The starting design is an antibody Fv set against a DUF1857 domain-containing protein from Streptomycetaceae.

Target sequence: MRTISATVPVNEPGRPDEVHLDRDDVWAGLLDKAQNAVPYVAGMQECTVVERRPDGLVREVVIHGERIREEVVFHPKRRVTFSRHDERATWLIHNDIAEDENGLTLTFSATMEIEEGEEGDGQAARVRVGYLEALRTTLARTRENVAAGSMVSVG

Starting design: VH: EVQLVESGGSVVQPGRALRLSCAASGIKFRLFRMYWVRQAPGKGLEWLGYIDGVGDTAYYADSVKGRFTISRDNSKNTLYLQMNSLRIEDTAVYYCAKDLFRFPDFPFLIGVWGQGTTVTVSS VL: QSVLTQPRSVSGSPGQSVTISCTGTSSNNFGKNDASWYQQHPGKAPKFMIYDANERSSGVPDRFSGSKSGNTASLIISGLQAEDEADYYCSSQANNNTMVFGGGTQLTVL

Computed backbone of the complex, before any changes:
Amino acid sequence: MRTISATVPVNEPGRPDEVHLDRDDVWAGLLDKAQNAVPYVAGMQECTVVERRPDGLVREVVIHGERIREEVVFHPKRRVTFSRHDERATWLIHNDIAEDENGLTLTFSATMEIEEGEEGDGQAARVRVGYLEALRTTLARTRENVAAGSMVSVG
Amino acid sequence: EVQLVESGGSVVQPGRALRLSCAASGIKFRLFRMYWVRQAPGKGLEWLGYIDGVGDTAYYADSVKGRFTISRDNSKNTLYLQMNSLRIEDTAVYYCAKDLFRFPDFPFLIGVWGQGTTVTVSS
Amino acid sequence: QSVLTQPRSVSGSPGQSVTISCTGTSSNNFGKNDASWYQQHPGKAPKFMIYDANERSSGVPDRFSGSKSGNTASLIISGLQAEDEADYYCSSQANNNTMVFGGGTQLTVL
């Protein structure tokens, strides 16, 4: 089992024209991503909520032509957890809102089984690059929604 | 070590059917998307289609759609290509291939190839 | 007909560098998809060389490298050796959950 992660600042210094996001804004973006992931995730073709729960939901997604069922748990304003329990892989994904000395941060992480050696290192590198892109997309879309006065309903 | 071994290639007449097999070893076969690719004599590579790890979903190139069927038996670690209504232009070396990564979150990427089996369609 | 365009042939002398290009169309470009590259010696199965534009497969010498600029991917072979004489194919994921190969490039080592 290996954990791969990427972290970006929510509000980058030197971008005075960008809408400032607070923790509630970022949380709303993560809730939208959990329920309507197609605009946020490369290769995602479909995202359907099939069950709602007090602390989360179950969704079915189609990624690169394959249908996957994901269980999603919300830890309000702190973390969204995605888990898959199928024969292809057992893995755990977290989207975390935190702070460091420079302000709010957003981290996407995955814990999964990967092969040892160069093939597995390639998997890990690809996950990390994909997460950097997904982090930037998530924040950009969240800013667009805040600027337009749009808010995602709590699921 | 991953190995893919195709079999079932032969000489057949136009209009006939033929089934190719690909035996996989050295992997958890059910975790990987699998592909068929062919190469006509003196020509380039042509992607034919893929099947997902569980065997529920397959996609085909337009050139073979409706005539060819990809299936798999995960209990036997075997991939199949059923070819119906064979035509002279189906003459080729047929390769099976394995996706490089086992997770569906990655784009399609052919990693490991078999050595191929030859199909000749002639009168 | 391939939607990925490669030169039909390239040549070089031992020790030189050669570049093999792979250009997509406006409807199938490398802005969102990355190229992979395959080597095929006569009578042999293709061998996977490069993925994600510039990542080498296990066991591929570091004199093989890839790059992407705009709608063109490139395979660069430095320190050319006689055993590099082969056909080279680029590939990309295409629309509708499909893949496509380029037409192939014959490399001759003189």
């Amino acid at each position: 089992m290996r954990t791969i992660s990427a972290t970006v600042p929510v509000n980058e210094p030197g971008r005075p024209d960008e809408v400032h996001l607070d923790r509630d804004d970022v949380w709303a973006g993560l809730l939208d991503k959990a329920q309507n992931a197609v605009p946020y995730v490369a290769g995602m073709q479909e995202c359907t909520v099939v069950e709602r729960r007090p602390d989360g939901l179950v969704r079915e997604v189609v990624i690169h032509g394959e249908r996957i069922r994901e269980e999603v748990v919300f830890h309000p304003k702190r973390r969204v957890t995605f888990s898959r329990h199928d024969e292809r892989a057992t893995w755990l994904i977290h989207n975390d809102i935190a702070e460091d000395e420079n302000g709010l941060t957003l981290t996407f992480s995955a814990t999964m089984e990967i092969e040892e050696g160069e093939e597995g290192d390639g998997q890990a590198a690809r996950v990390r690059v994909g997460y950097l892109e997904a982090l930037r997309t998530t924040l950009a879309r969240t800013r667009e929604n805040v600027a337009a006065g749009s808010m995602v309903s709590v699921g | 070590e991953v190995q893919l071994v195709e079999s079932g290639g032969s000489v057949v007449q136009p209009g006939r059917a033929l089934r190719l097999s690909c035996a996989a070893s050295g992997i958890k076969f059910r975790l990987f998307r699998m592909y068929w690719v062919r190469q006509a004599p003196g020509k380039g590579l042509e992607w034919l289609g893929y099947i997902d790890g569980v065997g529920d979903t397959a996609y085909y190139a337009d050139s073979v759609k409706g005539r060819f069927t990809i299936s798999r038996d995960n209990s036997k670690n075997t991939l199949y290509l059923q070819m119906n209504s064979l035509r002279i232009e189906d003459t080729a070396v047929y390769y099976c291939a394995k996706d490089l990564f086992r997770f569906p979150d990655f784009p399609f990427l052919i990693g490991v190839w078999g050595q191929g089996t030859t199909v000749t369609v002639s009168s | 007909q391939s939607v990925l365009t490669q030169p039909r042939s390239v040549s070089g002398s031992p020790g030189q560098s050669v570049t093999i290009s792979c250009t997509g169309t406006s409807s199938n470009n490398f802005g969102k998809n990355d190229a992979s590259w395959y080597q095929q010696h006569p009578g042999k199965a293709p061998k996977f060389m490069i993925y994600d534009a510039n990542e080498r497969s296990s066991g591929v010498p570091d004199r093989f490298s890839g790059s992407k600029s705009g709608n063109t991917a490139s395979l660069i072979i430095s320190g050319l050796q006689a055993e590099d004489e082969a056909d080279y194919y680029c590939s990309s994921q295409a629309n509708n959950n499909t893949m496509v190969f380029g037409g192939g490039t014959q490399l001759t080592v003189l």

All structures and outcomes here are computed predictions, plausible but untested by experiment. Binder residues are marked HC (heavy chain) or LC (light chain), and unmarked residues belong to the target. Numbering runs sequentially along each chain and follows no antibody scheme.

CDR-H3 supplies most of the starting interface. HC Phe103 rests against Met112, HC Asp105 pairs with Arg84, and HC Phe106 lies on the helical residues Arg126 and Val127, while the loop's backbone hydrogen-bonds to His64. Around it, binder arginines meet Glu66, Glu87 and Glu113. Each round modifies the baseline, meaning the best design so far.

Q: HC Phe32, in CDR-H1, has no lasting contact with the target. Any binding penalty from HC Phe32Tyr?

A: None; it's a predicted bonus, and this becomes the baseline. The tyrosine lies against Glu115 and hydrogen-bonds to Glu115, Glu119 and Gln123. Its added hydroxyl probably lets an idle ring engage this acidic, polar patch.

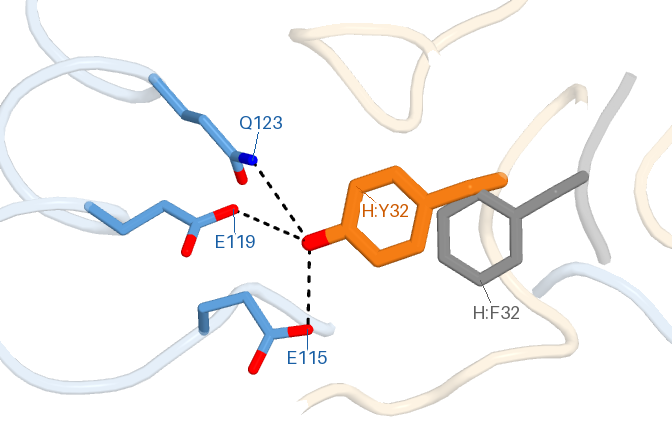
HC Phe32Tyr beside Glu115, Glu119 and Gln123, with the old side chain gray, the new one orange and target residues blue. Here and below, any dashes link polar atoms that lie close in one sampled model; the discussion ignores those that don't recur across predictions.

Q: HC Arg30, in CDR-H1, now forms a salt bridge with Glu113. Up, down or flat: how does HC Arg30Glu affect binding?

A: Down, by prediction, so the baseline stands. The glutamate loses the bridge and only grazes Arg88, and HC Lys28 lets go of Glu115. A negative charge is probably unwelcome near Glu87 and Glu113.

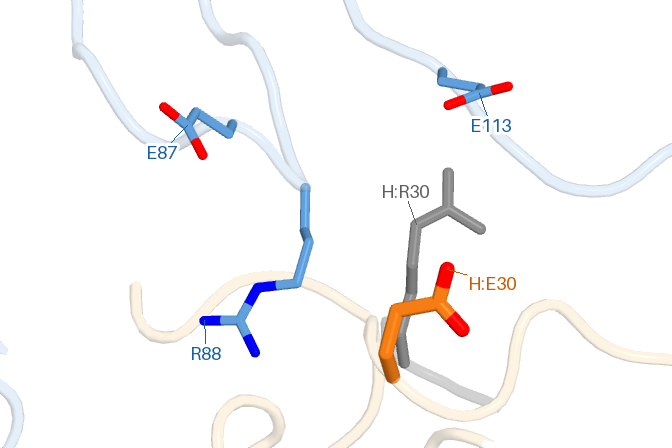
HC Arg30Glu with Glu87, Arg88 and Glu113.

Q: HC Arg102, in CDR-H3, leans on Trp91 and hydrogen-bonds to the Glu113 backbone. Say we introduce HC Arg102Phe. Gain, loss or no real change?

A: No real change is predicted, and the baseline stays. The ring settles against Met112, Glu113, Ile114 and Gln123, and this packing seems roughly to repay the lost hydrogen bond.

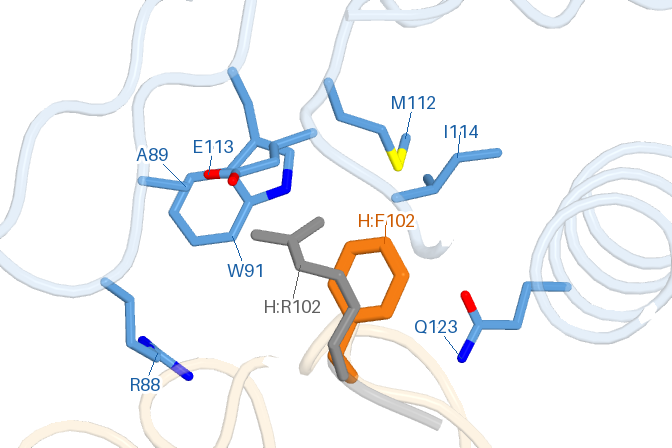
HC Arg102Phe among Trp91, Met112, Glu113, Ile114 and Gln123.

Q: In CDR-H2, HC Tyr50 skims His64, Gly65 and Glu66, and HC Thr57 skims Gly65. In CDR-H3, HC Pro107 just reaches His64 and Arg126. Should the combination of HC Tyr50Trp, HC Thr57Asp and HC Pro107Gly be avoided?

A: Not necessarily; it is modelled as neutral, though it is not carried forward. The tryptophan covers Gly65 and Glu66, the glycine backbone hydrogen-bonds to His64, and the aspartate hardly engages. CDR-H1 loses contacts with Glu113 and Glu115, which may cancel the gains.

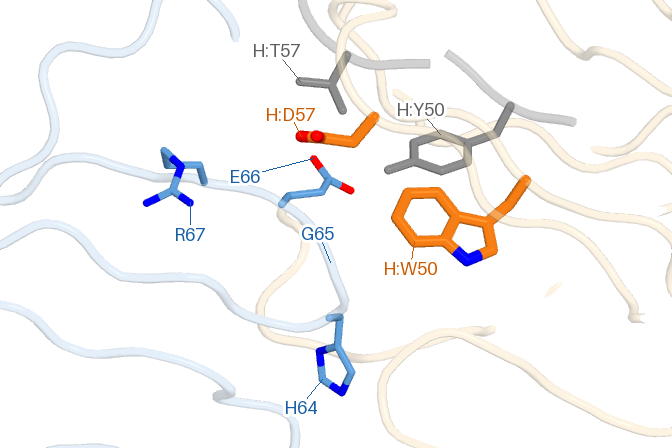
HC Tyr50Trp and HC Thr57Asp beside His64, Gly65, Glu66 and Arg67.

Q: HC Tyr32 hydrogen-bonds to Glu115, Glu119 and Gln123. In CDR-H3, HC Phe103 sits against Trp91, Met112 and Val127, and HC Leu109 brushes Arg126. Any penalty from HC Tyr32Ser, HC Phe103Tyr and HC Leu109Lys together?

A: Yes, a large predicted penalty, and the baseline holds. The variant cannot be placed reliably, so its contacts are unknown. Serine may be too short for the acidic patch, the new tyrosine hydroxyl may suit its greasy surroundings poorly, and lysine may repel Arg126.

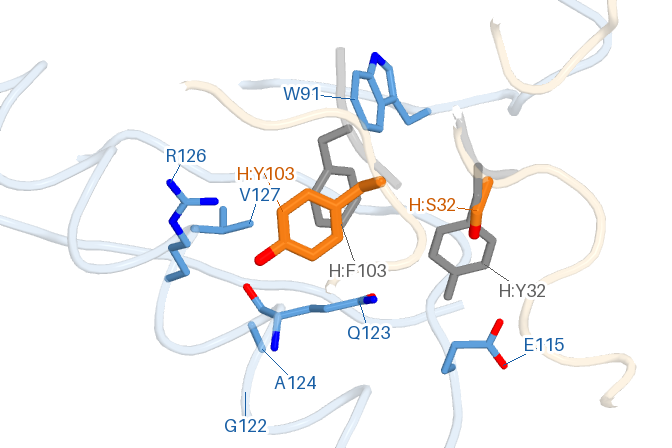
HC Phe103Tyr and HC Tyr32Ser, laid onto the baseline's pose, near Trp91, Glu115, Gln123 and Val127.

Q: HC Tyr32 and HC Phe103 hold those same contacts, while LC Asn97, in CDR-L3, grazes Gln45, His64 and Gly65. Is binding up, down or flat with HC Tyr32Glu, HC Phe103Asp and LC Asn97Ile?

A: Sharply down in the prediction, so none is kept. Again no trustworthy placement emerges. An acid facing glutamates and another in a hydrophobic pocket are plausible causes, but this round cannot separate the three replacements.

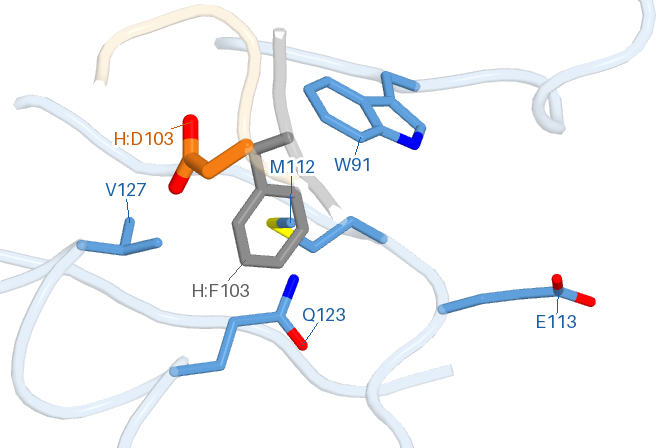
HC Phe103Asp with Trp91, Met112 and Val127.

Q: HC Asp52, in CDR-H2, sits near the like-charged Glu66. HC Phe106 lies on Arg126 and Val127 with its backbone bonded to His64, and LC Asn97 still grazes Gln45, His64 and Gly65. Say we make HC Asp52Asn, HC Phe106Leu and LC Asn97Thr. Gain, loss or no real change?

A: A predicted gain, and all three enter the baseline. The asparagine hydrogen-bonds to Glu66, while the leucine and threonine keep their predecessors' contacts. HC Tyr50 also gains a hydrogen bond to the His64 backbone. Relief of charge repulsion is an attractive explanation, though it is not tested alone.

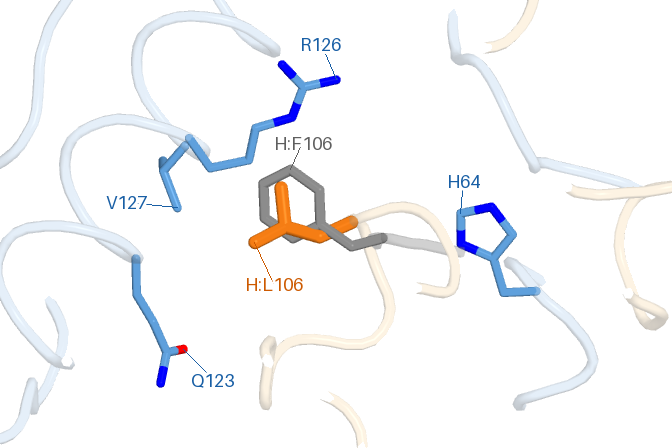
HC Phe106Leu beside His64, Gln123, Arg126 and Val127.

Q: HC Leu106 now touches Arg126 and Val127 and bonds to His64 through its backbone. Should HC Leu106Val be avoided?

A: Yes, predicted binding drops, and leucine stays. Valine keeps Arg126 but loses both Val127 and the His64 bond. The shorter, beta-branched side chain probably lacks the reach and may shift the loop's backbone.

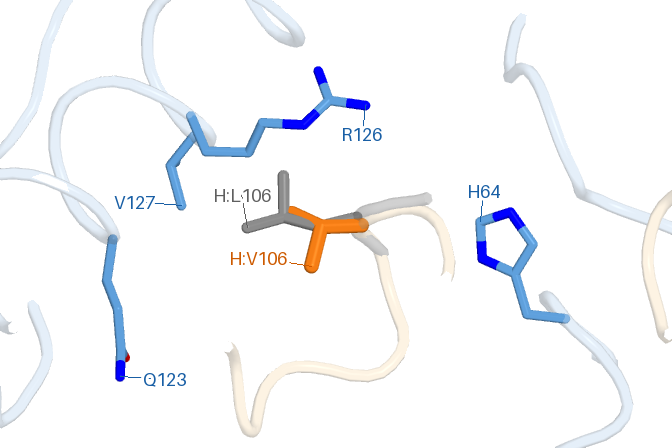
HC Leu106Val beside His64, Gln123, Arg126 and Val127.

Q: HC Phe103 now nestles against Trp91, Met112 and Ile114. HC Pro107 lightly touches His64 and Arg126, and LC Thr97 skims Gln45, His64 and Gly65. Any penalty from HC Phe103Met, HC Pro107Tyr and LC Thr97Ser?

A: Yes, a large one is predicted, leaving the baseline unchanged. Methionine meets Met112 and Val127 but not Trp91, the other two new residues remain marginal, and HC Leu106 slips off Val127. Losing the aromatic ring, the proline's rigidity or both may unsettle CDR-H3.

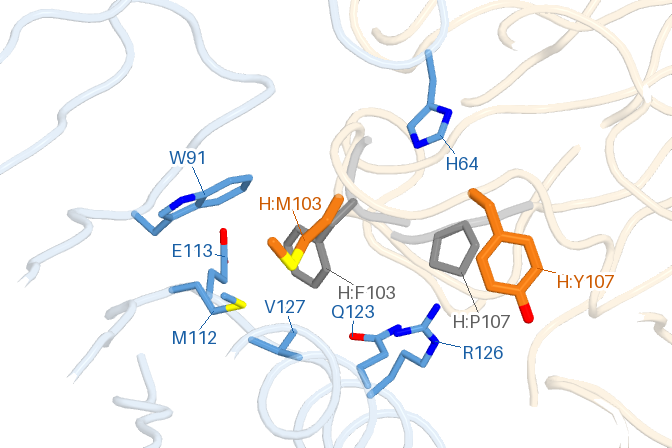
HC Phe103Met and HC Pro107Tyr with His64, Trp91, Met112, Arg126 and Val127.

Q: HC Tyr50 bonds to the His64 backbone, HC Leu106 contacts His64, Arg126 and Val127, and LC Asp34, in CDR-L1, forms a salt bridge with Arg126. Up, down or flat for HC Tyr50Arg, HC Leu106Asn and LC Asp34Ser?

A: Down, as computed, so the baseline remains. Arginine keeps the backbone bond and adds a bridge to Glu66, but asparagine retains only the His64 bond and serine makes no stable contact. The losses along the target's helix probably outweigh the new charge pair.

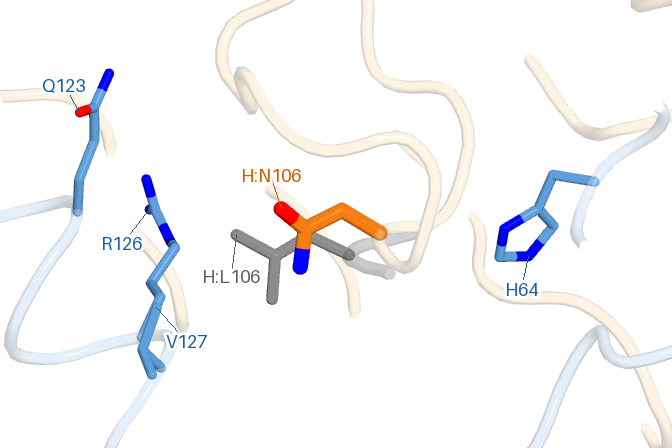
HC Leu106Asn with His64, Gln123, Arg126 and Val127.

Q: HC Tyr32 hydrogen-bonds to Glu115 and Glu119, HC Tyr50 bonds to the His64 backbone, and framework residue LC Tyr51 rests on Arg126. Say we build in HC Tyr32Glu, HC Tyr50Gly and LC Tyr51Leu. Gain, loss or no real change?

A: A predicted loss, and the variant is set aside. Leucine still rests on Arg126, but neither the glutamate nor the glycine holds the target. The missing tyrosine hydrogen bonds, along with an acid near Glu115 and Glu119, are likely contributors.

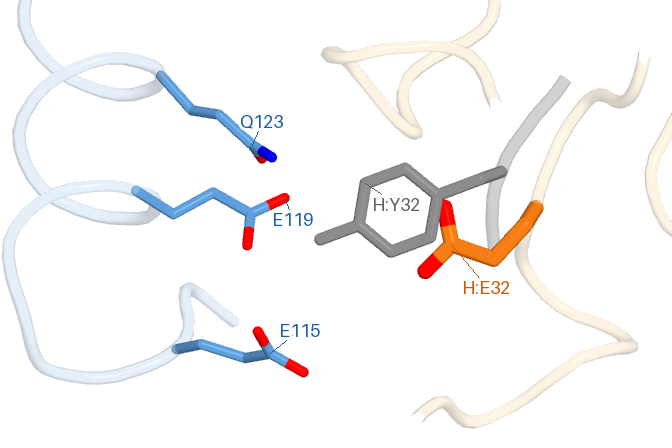
HC Tyr32Glu with Glu115, Glu119 and Gln123.

Q: LC Asn96, in CDR-L3, lies against Gly43 and Gln45. Should LC Asn96Pro be avoided?

A: No, it boosts predicted binding and joins the baseline. Proline keeps Gln45 and trades Gly43 for His64. That exchange hardly explains the gain, although proline may also steady the loop in a useful shape.

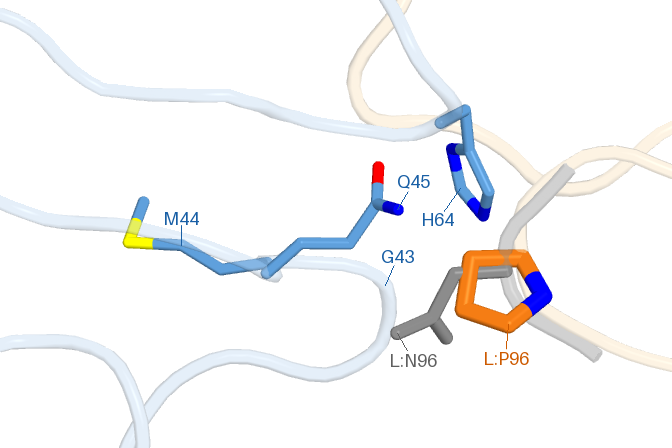
LC Asn96Pro near Gly43, Met44, Gln45 and His64.

Q: HC Leu31, in CDR-H1, touches Arg88, and HC Phe101, in CDR-H3, covers Gln123 and Arg126. HC Arg102 pairs with Glu115 and hydrogen-bonds to Glu113 and Gln123. Any penalty from HC Leu31Lys, HC Phe101Ser and HC Arg102Phe?

A: None; the prediction is a bonus, and all three are adopted. Lysine bonds to the Glu113 backbone, serine bonds to Arg126, and phenylalanine fits against Met112, Ile114 and Gln123. Next door, HC Phe103 gains Ile93 and Val127. Since HC Arg102Phe alone is neutral on an earlier baseline, the gain probably depends on its companions or the changed background.

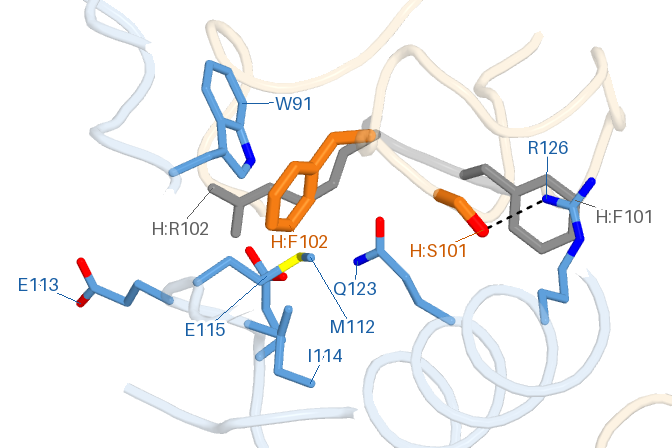
HC Arg102Phe and HC Phe101Ser among Met112, Ile114, Gln123 and Arg126.

Q: HC Gly53, in CDR-H2, just reaches Arg88. HC Ser101 touches Gln123 and bonds to Arg126, and HC Phe103 sits among Trp91, Ile93, Met112 and Val127. Up, down or flat with HC Gly53Ser, HC Ser101Leu and HC Phe103Ile?

A: Far down, by prediction, so the baseline is retained. The new serine hydrogen-bonds to Glu66 and Arg88, but HC Asn52 loses its Glu66 bond. Leucine gives up the Arg126 bond, and isoleucine misses Ile93 and Met112. A poorly filled pocket is a likely contributor, though no replacement is isolated.

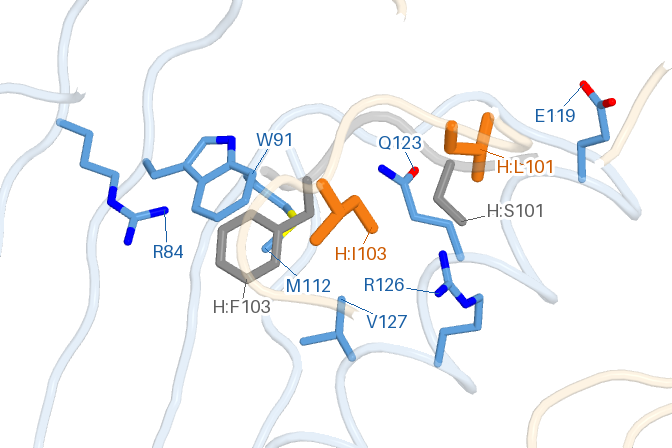
HC Phe103Ile and HC Ser101Leu with Trp91, Met112, Gln123, Arg126 and Val127.

The best design overall carries HC Leu31Lys, HC Phe32Tyr, HC Asp52Asn, HC Phe101Ser, HC Arg102Phe, HC Phe106Leu, LC Asn96Pro and LC Asn97Thr. It is predicted to bind far better than the start, with a confidently modelled interface.

Final design: VH: EVQLVESGGSVVQPGRALRLSCAASGIKFRKYRMYWVRQAPGKGLEWLGYINGVGDTAYYADSVKGRFTISRDNSKNTLYLQMNSLRIEDTAVYYCAKDLSFFPDLPFLIGVWGQGTTVTVSS VL: QSVLTQPRSVSGSPGQSVTISCTGTSSNNFGKNDASWYQQHPGKAPKFMIYDANERSSGVPDRFSGSKSGNTASLIISGLQAEDEADYYCSSQANPTTMVFGGGTQLTVL

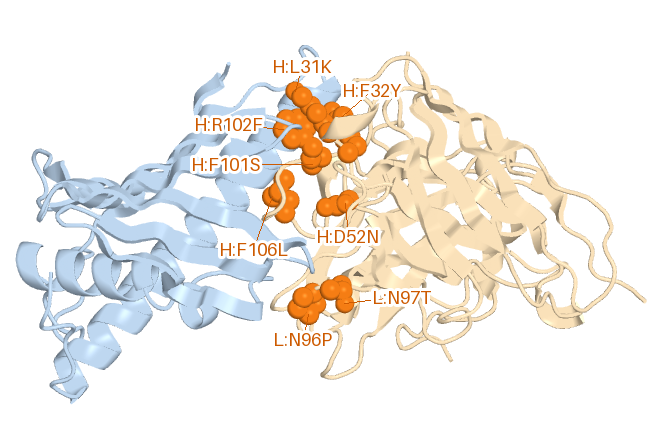
The whole final complex, with the target pale blue, the binder pale orange and side chains that differ from the start as orange spheres.

Against this target, the predictions favor a hydrophobic CDR-H3 core: HC Phe103 against Trp91, Ile93, Met112 and Val127, with HC Phe102 well tolerated beside it. HC position 106 needs enough nonpolar reach to meet Arg126 and Val127, which leucine and phenylalanine both provide. Backbone bonds to His64 and the HC Asp105 bridge to Arg84 appear to secure the loop.

Around that core, they favor hydrogen-bond donors facing the target's glutamates, such as HC Tyr32 at Glu115 and HC Asn52 at Glu66. Acids suit Arg126, where HC Asp99 and LC Asp52 pair up, and LC Pro96 suits Gln45 and His64. Only the benefits of HC Tyr32 and LC Pro96 are shown by single replacements.

The predictions argue against glutamate at HC position 30 and valine at HC position 106. From combined replacements, and so less firmly, they also discourage serine or glutamate at HC position 32, asparagine at HC position 106 and, above all, giving up HC Phe103, since every variant lacking it fares far worse.